The target is a DUF4426 domain-containing protein from Solimonas.

Target sequence: MPMAVRGPRLLAAGLLLALAAACGRAPPPPASGLEVEGGSLSFSAVQGQPAPPPPQTLVVRVDKDKAKRIGTGPAVGETADWFTARIDGEPPELKLVVSITRTTLPPGDYRAQLEVATGDAQENLLQTRPIELNYRVLFRP

Starting nanobody, numbered sequentially along the chain: EVQLVESGGGLVQAGESLRLSCAASGSNFGIDTMGWYRQPPGKQREGVAAITNYNNISYAESVKGRFAISKANAKNTVYLQMNSLRPEDTAVYYCKVEQYGFEYWGQGTQVTVSS

Computed backbone of the complex, before any changes:
Amino acid sequence: MPMAVRGPRLLAAGLLLALAAACGRAPPPPASGLEVEGGSLSFSAVQGQPAPPPPQTLVVRVDKDKAKRIGTGPAVGETADWFTARIDGEPPELKLVVSITRTTLPPGDYRAQLEVATGDAQENLLQTRPIELNYRVLFRP
Amino acid sequence: EVQLVESGGGLVQAGESLRLSCAASGSNFGIDTMGWYRQPPGKQREGVAAITNYNNISYAESVKGRFAISKANAKNTVYLQMNSLRPEDTAVYYCKVEQYGFEYWGQGTQVTVSS
């Protein structure tokens, strides 16, 4: 059952401190605690094309001292079914990976919102950052 | 803080039906997935059914065709209709909701199916 990827399963490292050490040369944590590079992504496809457009990524920066969990998923009320998202990597610098899952929509312009979210150790929500997704489906030539 | 209120458990005879309910309240975080898990006596907790906010539904093989998950259009409530119950369905049933991959669990409700 795919879901928005939370941080690692706290594998043997099981420690958020180990995640920070693994990044070594990463930029300083964001002053706000959670930052996403850019606020939107744009995709296009020809209706019915066999391969979806390539995934796109945004850089996510998290201050591990302010947030213990990070996740992503559709924004509140979002019902679009043409995308999926996951977070790869470890604090303080991670990637939000967004993929289009359908090319069969009628031609037109589609919008959706997803969010990156941080939580405390009890998974209470701390901050969210919205990302707008734009998807243009073109007529078959 | 999300709070989950489960109801509908109890003692029934094999072949009978029960309907479980789980209402999520306290916060309007937007819920990605709602589902049911169960823990039979002496066994590990196992998934039973799940429904996404896109209405994608999944079931454990052992309950397909007998159990049905649904949600109310009034958001944040999930149901599990359990038909043709068998003694092996005896378990504590837990509601789980997820948002952004964060998990929230109910307290569990006992379902006991006697032969």

All structures and changes in binding described here are computed predictions, not measurements.

## Mutant 1: F29G

F29G removes an aromatic side chain from CDR1 of the binder. The starting design has no reliable placement on the target, so F29 has no assignable partners. Predicted binding is essentially unchanged, and the starting design remains the current lead. The mutant's placement is also uncertain, but the ring appears dispensable here.

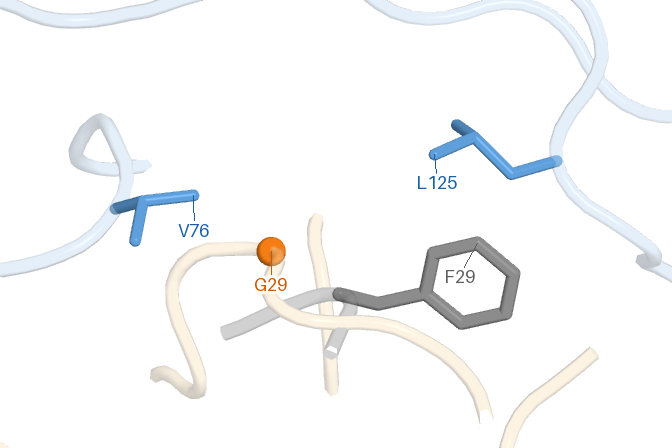
F29G near target V76 and L125, with the old side chain in gray, the new one in orange and target residues in blue. Each close-up shows one of several predicted models, with close polar atoms joined by dashes; the text counts only contacts that most of the models share.

## Mutant 2: Y100N

In CDR3, Y100N trades a tyrosine with undetermined contacts for a small amide. The mutant underperforms in silico and is set aside. No dependable binding mode emerges, so the loss of aromatic surface is only a possible cause.

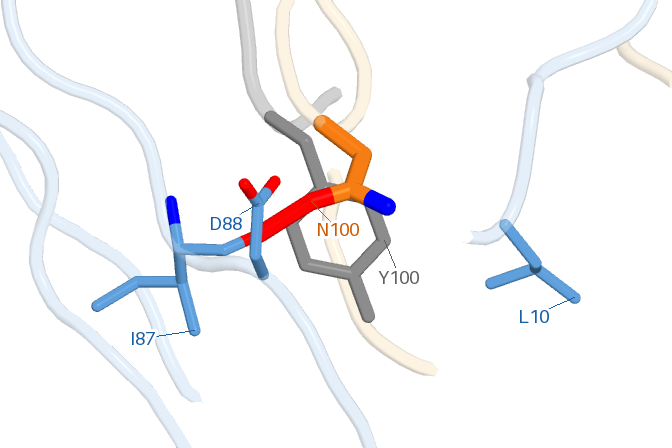
Y100N with target L10, I87 and D88, the old binder superposed on the new pose.

## Mutant 3: F102N

F102N places the same amide further along CDR3, where the partners of F102 are likewise unknown. The substitution is predicted to diminish binding and is not kept. Although the complex stays unresolved, the result suggests that this position benefits from bulk or hydrophobicity.

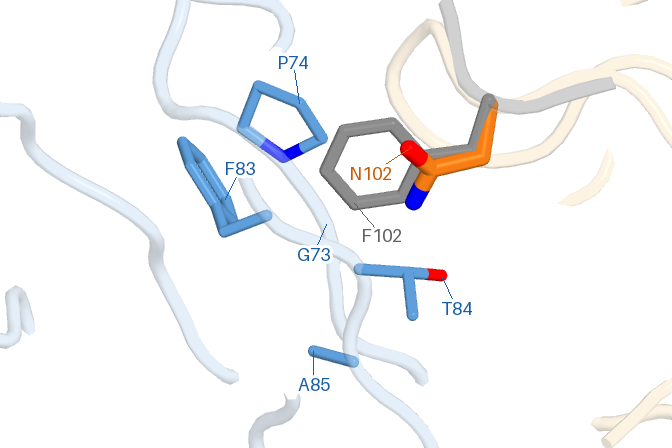
F102N with target G73, P74, F83, T84 and A85, the old binder superposed on the new pose.

## Mutant 4: G30R

G30R adds a long, positively charged side chain to a CDR1 glycine with no established contacts. The modelled interaction holds steady, leaving the current lead in place. Arginine seems tolerated, but the model is too uncertain to show where it points.

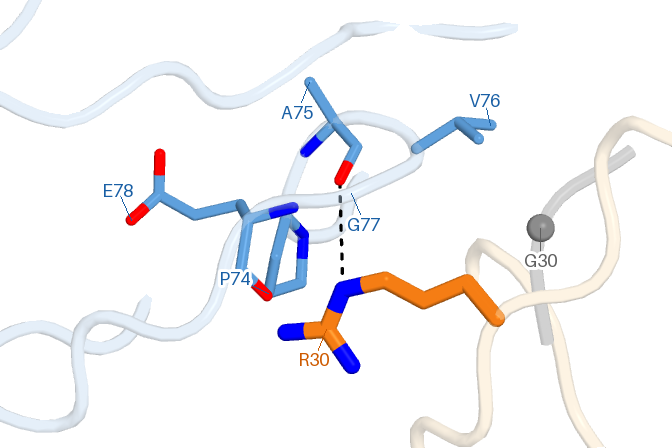
G30R beside target residues P74 to E78.

## Mutant 5: F102H

F102H exchanges the phenyl ring, whose surroundings remain undefined, for a smaller, more polar imidazole. The modelled interaction gets weaker, and F102 is retained. No trustworthy contacts appear, but together with F102N this suggests that an aromatic ring must also offer enough nonpolar surface.

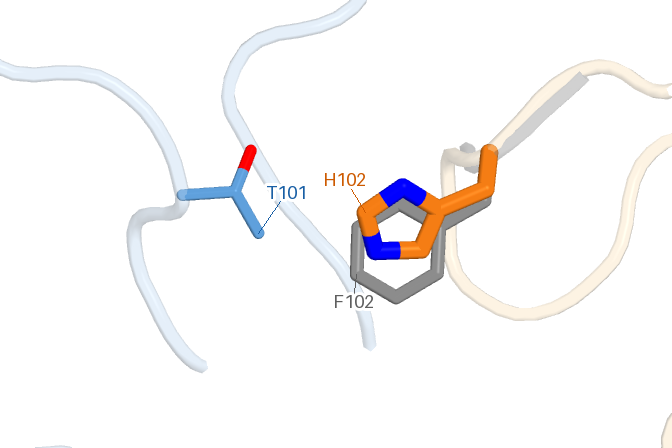
F102H with target T101, the old binder superposed on the new pose.

## Mutant 6: Y100R

Y100R replaces the CDR3 tyrosine, still without known partners, with a flexible cation. This substitution is predicted to diminish binding and is dropped. The docking remains ambiguous. Since neither a short nor a long polar side chain stands in for tyrosine, the ring itself may matter.

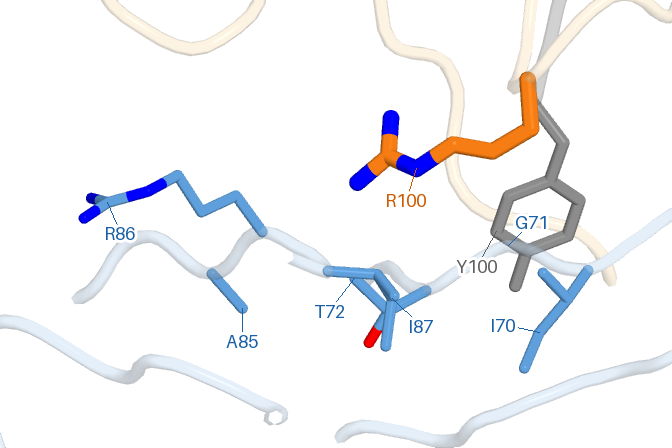
Y100R with target I70 to T72 and A85 to I87, the old binder superposed on the new pose.

## Mutant 7: F29Y

F29Y adds a hydroxyl to the CDR1 ring, which has yet to be located against the target. The mutant performs on a par with the current lead in silico and is not adopted. Its contacts cannot be assigned either, and extending the ring seems as inconsequential as deleting it.

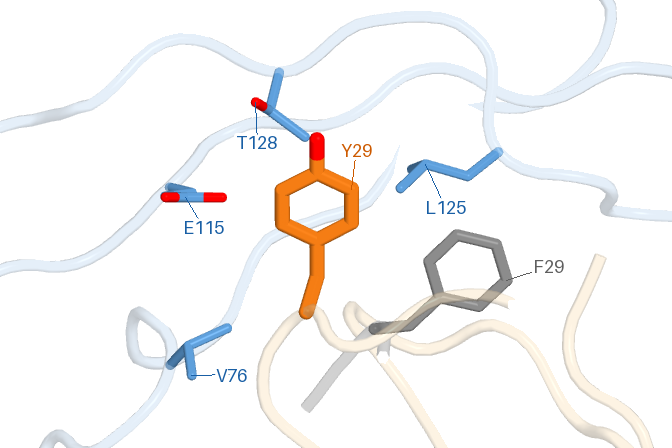
F29Y near target V76, E115, L125 and T128.

## Mutant 8: F102W

F102W swaps the CDR3 phenylalanine, with its unassigned contacts, for a larger indole. The substitution is predicted to boost binding, and the mutant becomes the current lead. The nanobody now settles into a credible position, with W102 lying against target R69, I70 and G71 on one strand and A117 and T118 on another. Glycine and alanine leave a shallow, open surface that a broad ring can cover. More extensive nonpolar burial would explain why tryptophan surpasses phenylalanine while histidine and asparagine fall short.

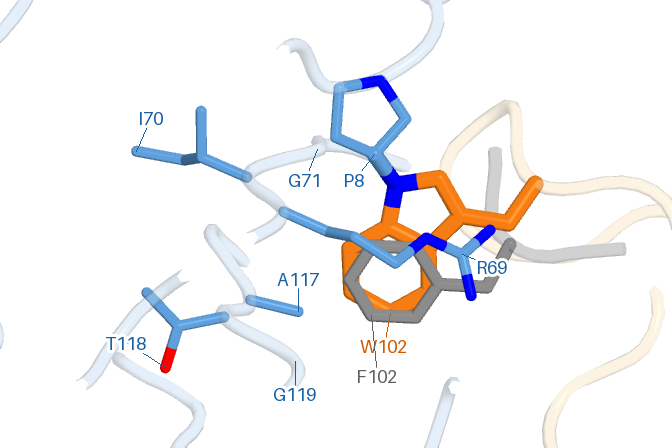
F102W with target P8, R69 to G71 and A117 to G119.

## Mutant 9: G101I

With W102 in place, G101I introduces a branched side chain at the neighbouring CDR3 glycine, which only grazes target T72. The modelled interaction gets much weaker, and G101 stays. The mutant loses its defined placement altogether. Isoleucine may crowd the target strand or prevent a backbone conformation that glycine adopts easily.

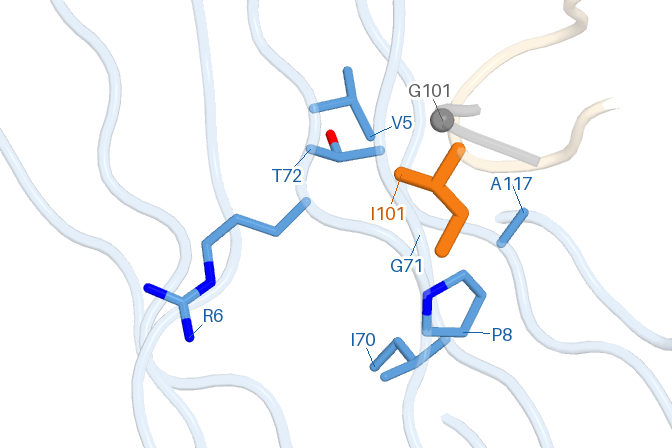
G101I with target V5, R6, P8, I70 to T72 and A117, the mutant superposed on the earlier pose.

## Mutant 10: F29I

F29I puts an aliphatic side chain in CDR1, where F29 of the current lead brushes target V76. Predicted binding hardly moves, so the substitution is not carried forward. I29 rests against L125 in a target loop. The pairing is chemically reasonable, but as with glycine and tyrosine, altering nonpolar bulk here seems to make little difference.

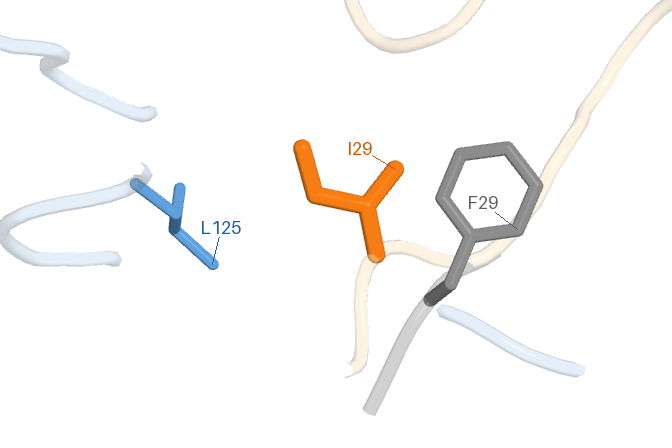
F29I beside target L125.

## Mutant 11: W102Y

W102Y replaces the indole covering target R69 to G71, A117 and T118 with a phenol. The mutant underperforms by a wide margin in silico, and tryptophan is kept. Once again the binder cannot be placed reliably. A single ring is probably too small to span both strands, consistent with the preference for tryptophan over phenylalanine.

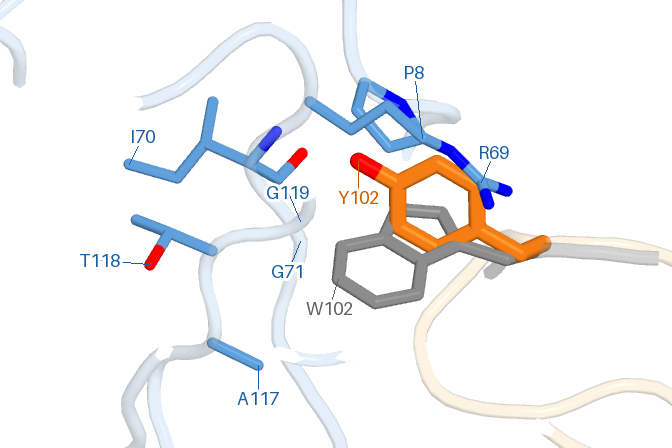
W102Y with target P8, R69 to G71 and A117 to G119, the mutant superposed on the earlier pose.

## Mutant 12: G101V

G101V installs valine, one carbon smaller than isoleucine, at the glycine that lightly meets target T72. It is predicted to diminish binding sharply and is discarded. No stable arrangement survives in the model. Both residues tried here branch close to the backbone, so either lack of room or restricted loop geometry could be responsible.

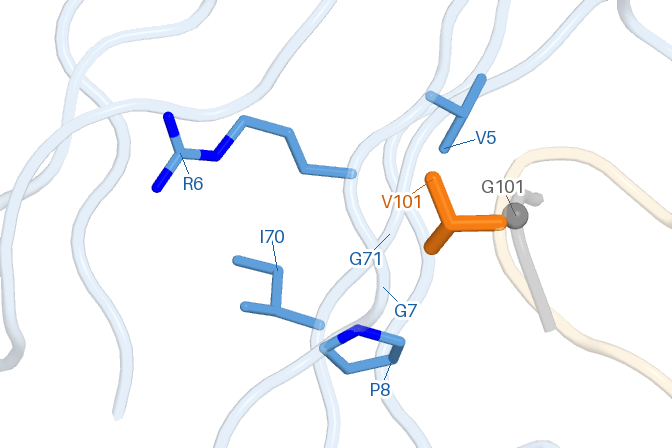
G101V with target V5 to P8, I70 and G71, the mutant superposed on the earlier pose.

## Mutant 13: D32Q

In CDR1, D32 lies against target P74, and D32Q makes this side chain longer and neutral. The modelled interaction gets stronger, making F102W+D32Q the current lead. Q32 keeps the P74 contact, while binder F29 now leans on target L125. These contacts do not fully explain the gain. A neutral amide may be cheaper to bury beside proline than a carboxylate, and may better suit a site bearing the acidic target residues E78 and E115.

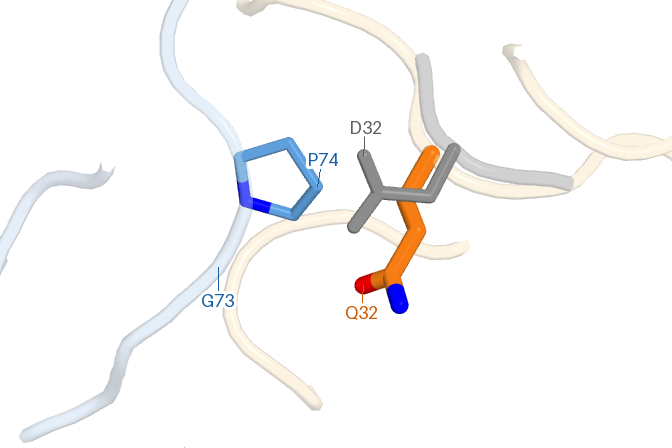
D32Q beside target G73 and P74.

## Mutant 14: F29S

F29S replaces the ring now resting on target L125 with a small hydroxyl-bearing side chain. The mutant outperforms the current lead in silico and takes its place. S29 forms hydrogen bonds to the backbone of target V76 and to E115. Elsewhere in the binder, Q32 gains a hydrogen bond to the T72 backbone, and N53 comes to rest on P74.

A short polar group probably lets CDR1 seat more closely while satisfying nearby partners. Glycine and isoleucine lack such a group, and tyrosine holds its hydroxyl much further out. Those substitutions were made in earlier backgrounds, however, so the benefit of serine may depend on Q32 or W102.

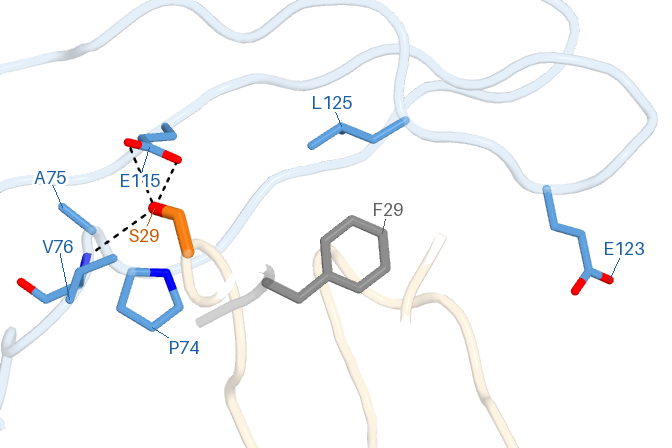
F29S with target P74 to V76, E115, E123 and L125.

## Mutant 15: N53V

N53V makes a CDR2 position nonpolar, removing an amide that contacts target P74 and hydrogen-bonds to the backbone of E78. The substitution is predicted to diminish binding greatly and is rejected. V53 merely skims E78 and T79, and binder Q32 loses its hold on P74. Binder Y54 gains contact with target A80 and a hydrogen bond to its backbone, which evidently does not compensate. The amide likely secures CDR2 to this loop and helps keep CDR1 in register.

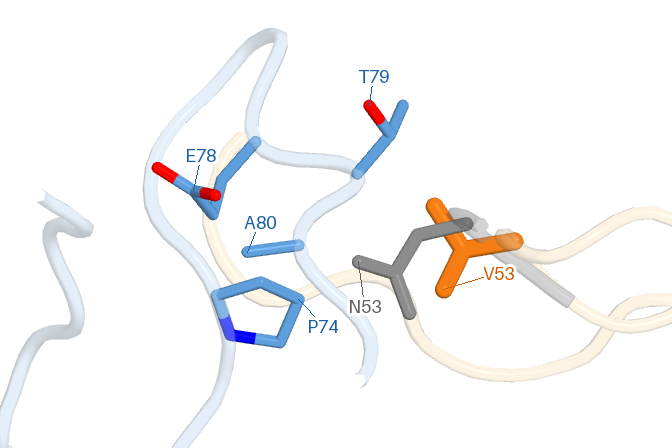
N53V with target P74 and E78 to A80.

## What the target favors

The best design overall is F29S+D32Q+F102W, which far outperforms the starting nanobody in silico, although its modelled interface is only moderately certain.

Final sequence: EVQLVESGGGLVQAGESLRLSCAASGSNSGIQTMGWYRQPPGKQREGVAAITNYNNISYAESVKGRFAISKANAKNTVYLQMNSLRPEDTAVYYCKVEQYGWEYWGQGTQVTVSS

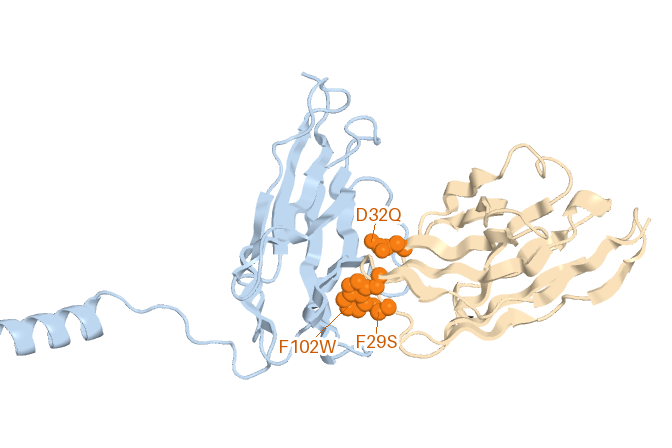
The final complex, with the target in pale blue, the binder in pale orange and the substituted side chains as orange spheres.

The predictions favor a CDR3 with two aromatic residues flanking a glycine. W102 covers target R69 to G71, A117, T118 and L125, and every smaller residue tried there fares worse. Y100 lies along G71 to G73, touches A117 and L125, pairs its backbone with that of T72 and hydrogen-bonds to E115, which plausibly accounts for the poorer showing of asparagine and arginine. Between them, G101 is best left free of branched side chains.

Around this core, the models favor neutral polar residues that reach the target's exposed backbone: serine at binder position 29 for V76 and also E115, glutamine at 32 for T72, and asparagine at 53 for E78. Binder G30 adds a backbone hydrogen bond with P74, though arginine was tolerated there in the starting design. At the margins, binder N28 meets V76, Y54 meets T79 and D81, and framework E1 meets E123, all untested by substitution.

On these predictions, a designer should avoid shrinking the aromatic residues at 100 and 102, placing valine or isoleucine at 101, keeping aspartate at 32, or trading the amide at 53 for a hydrophobic group such as valine.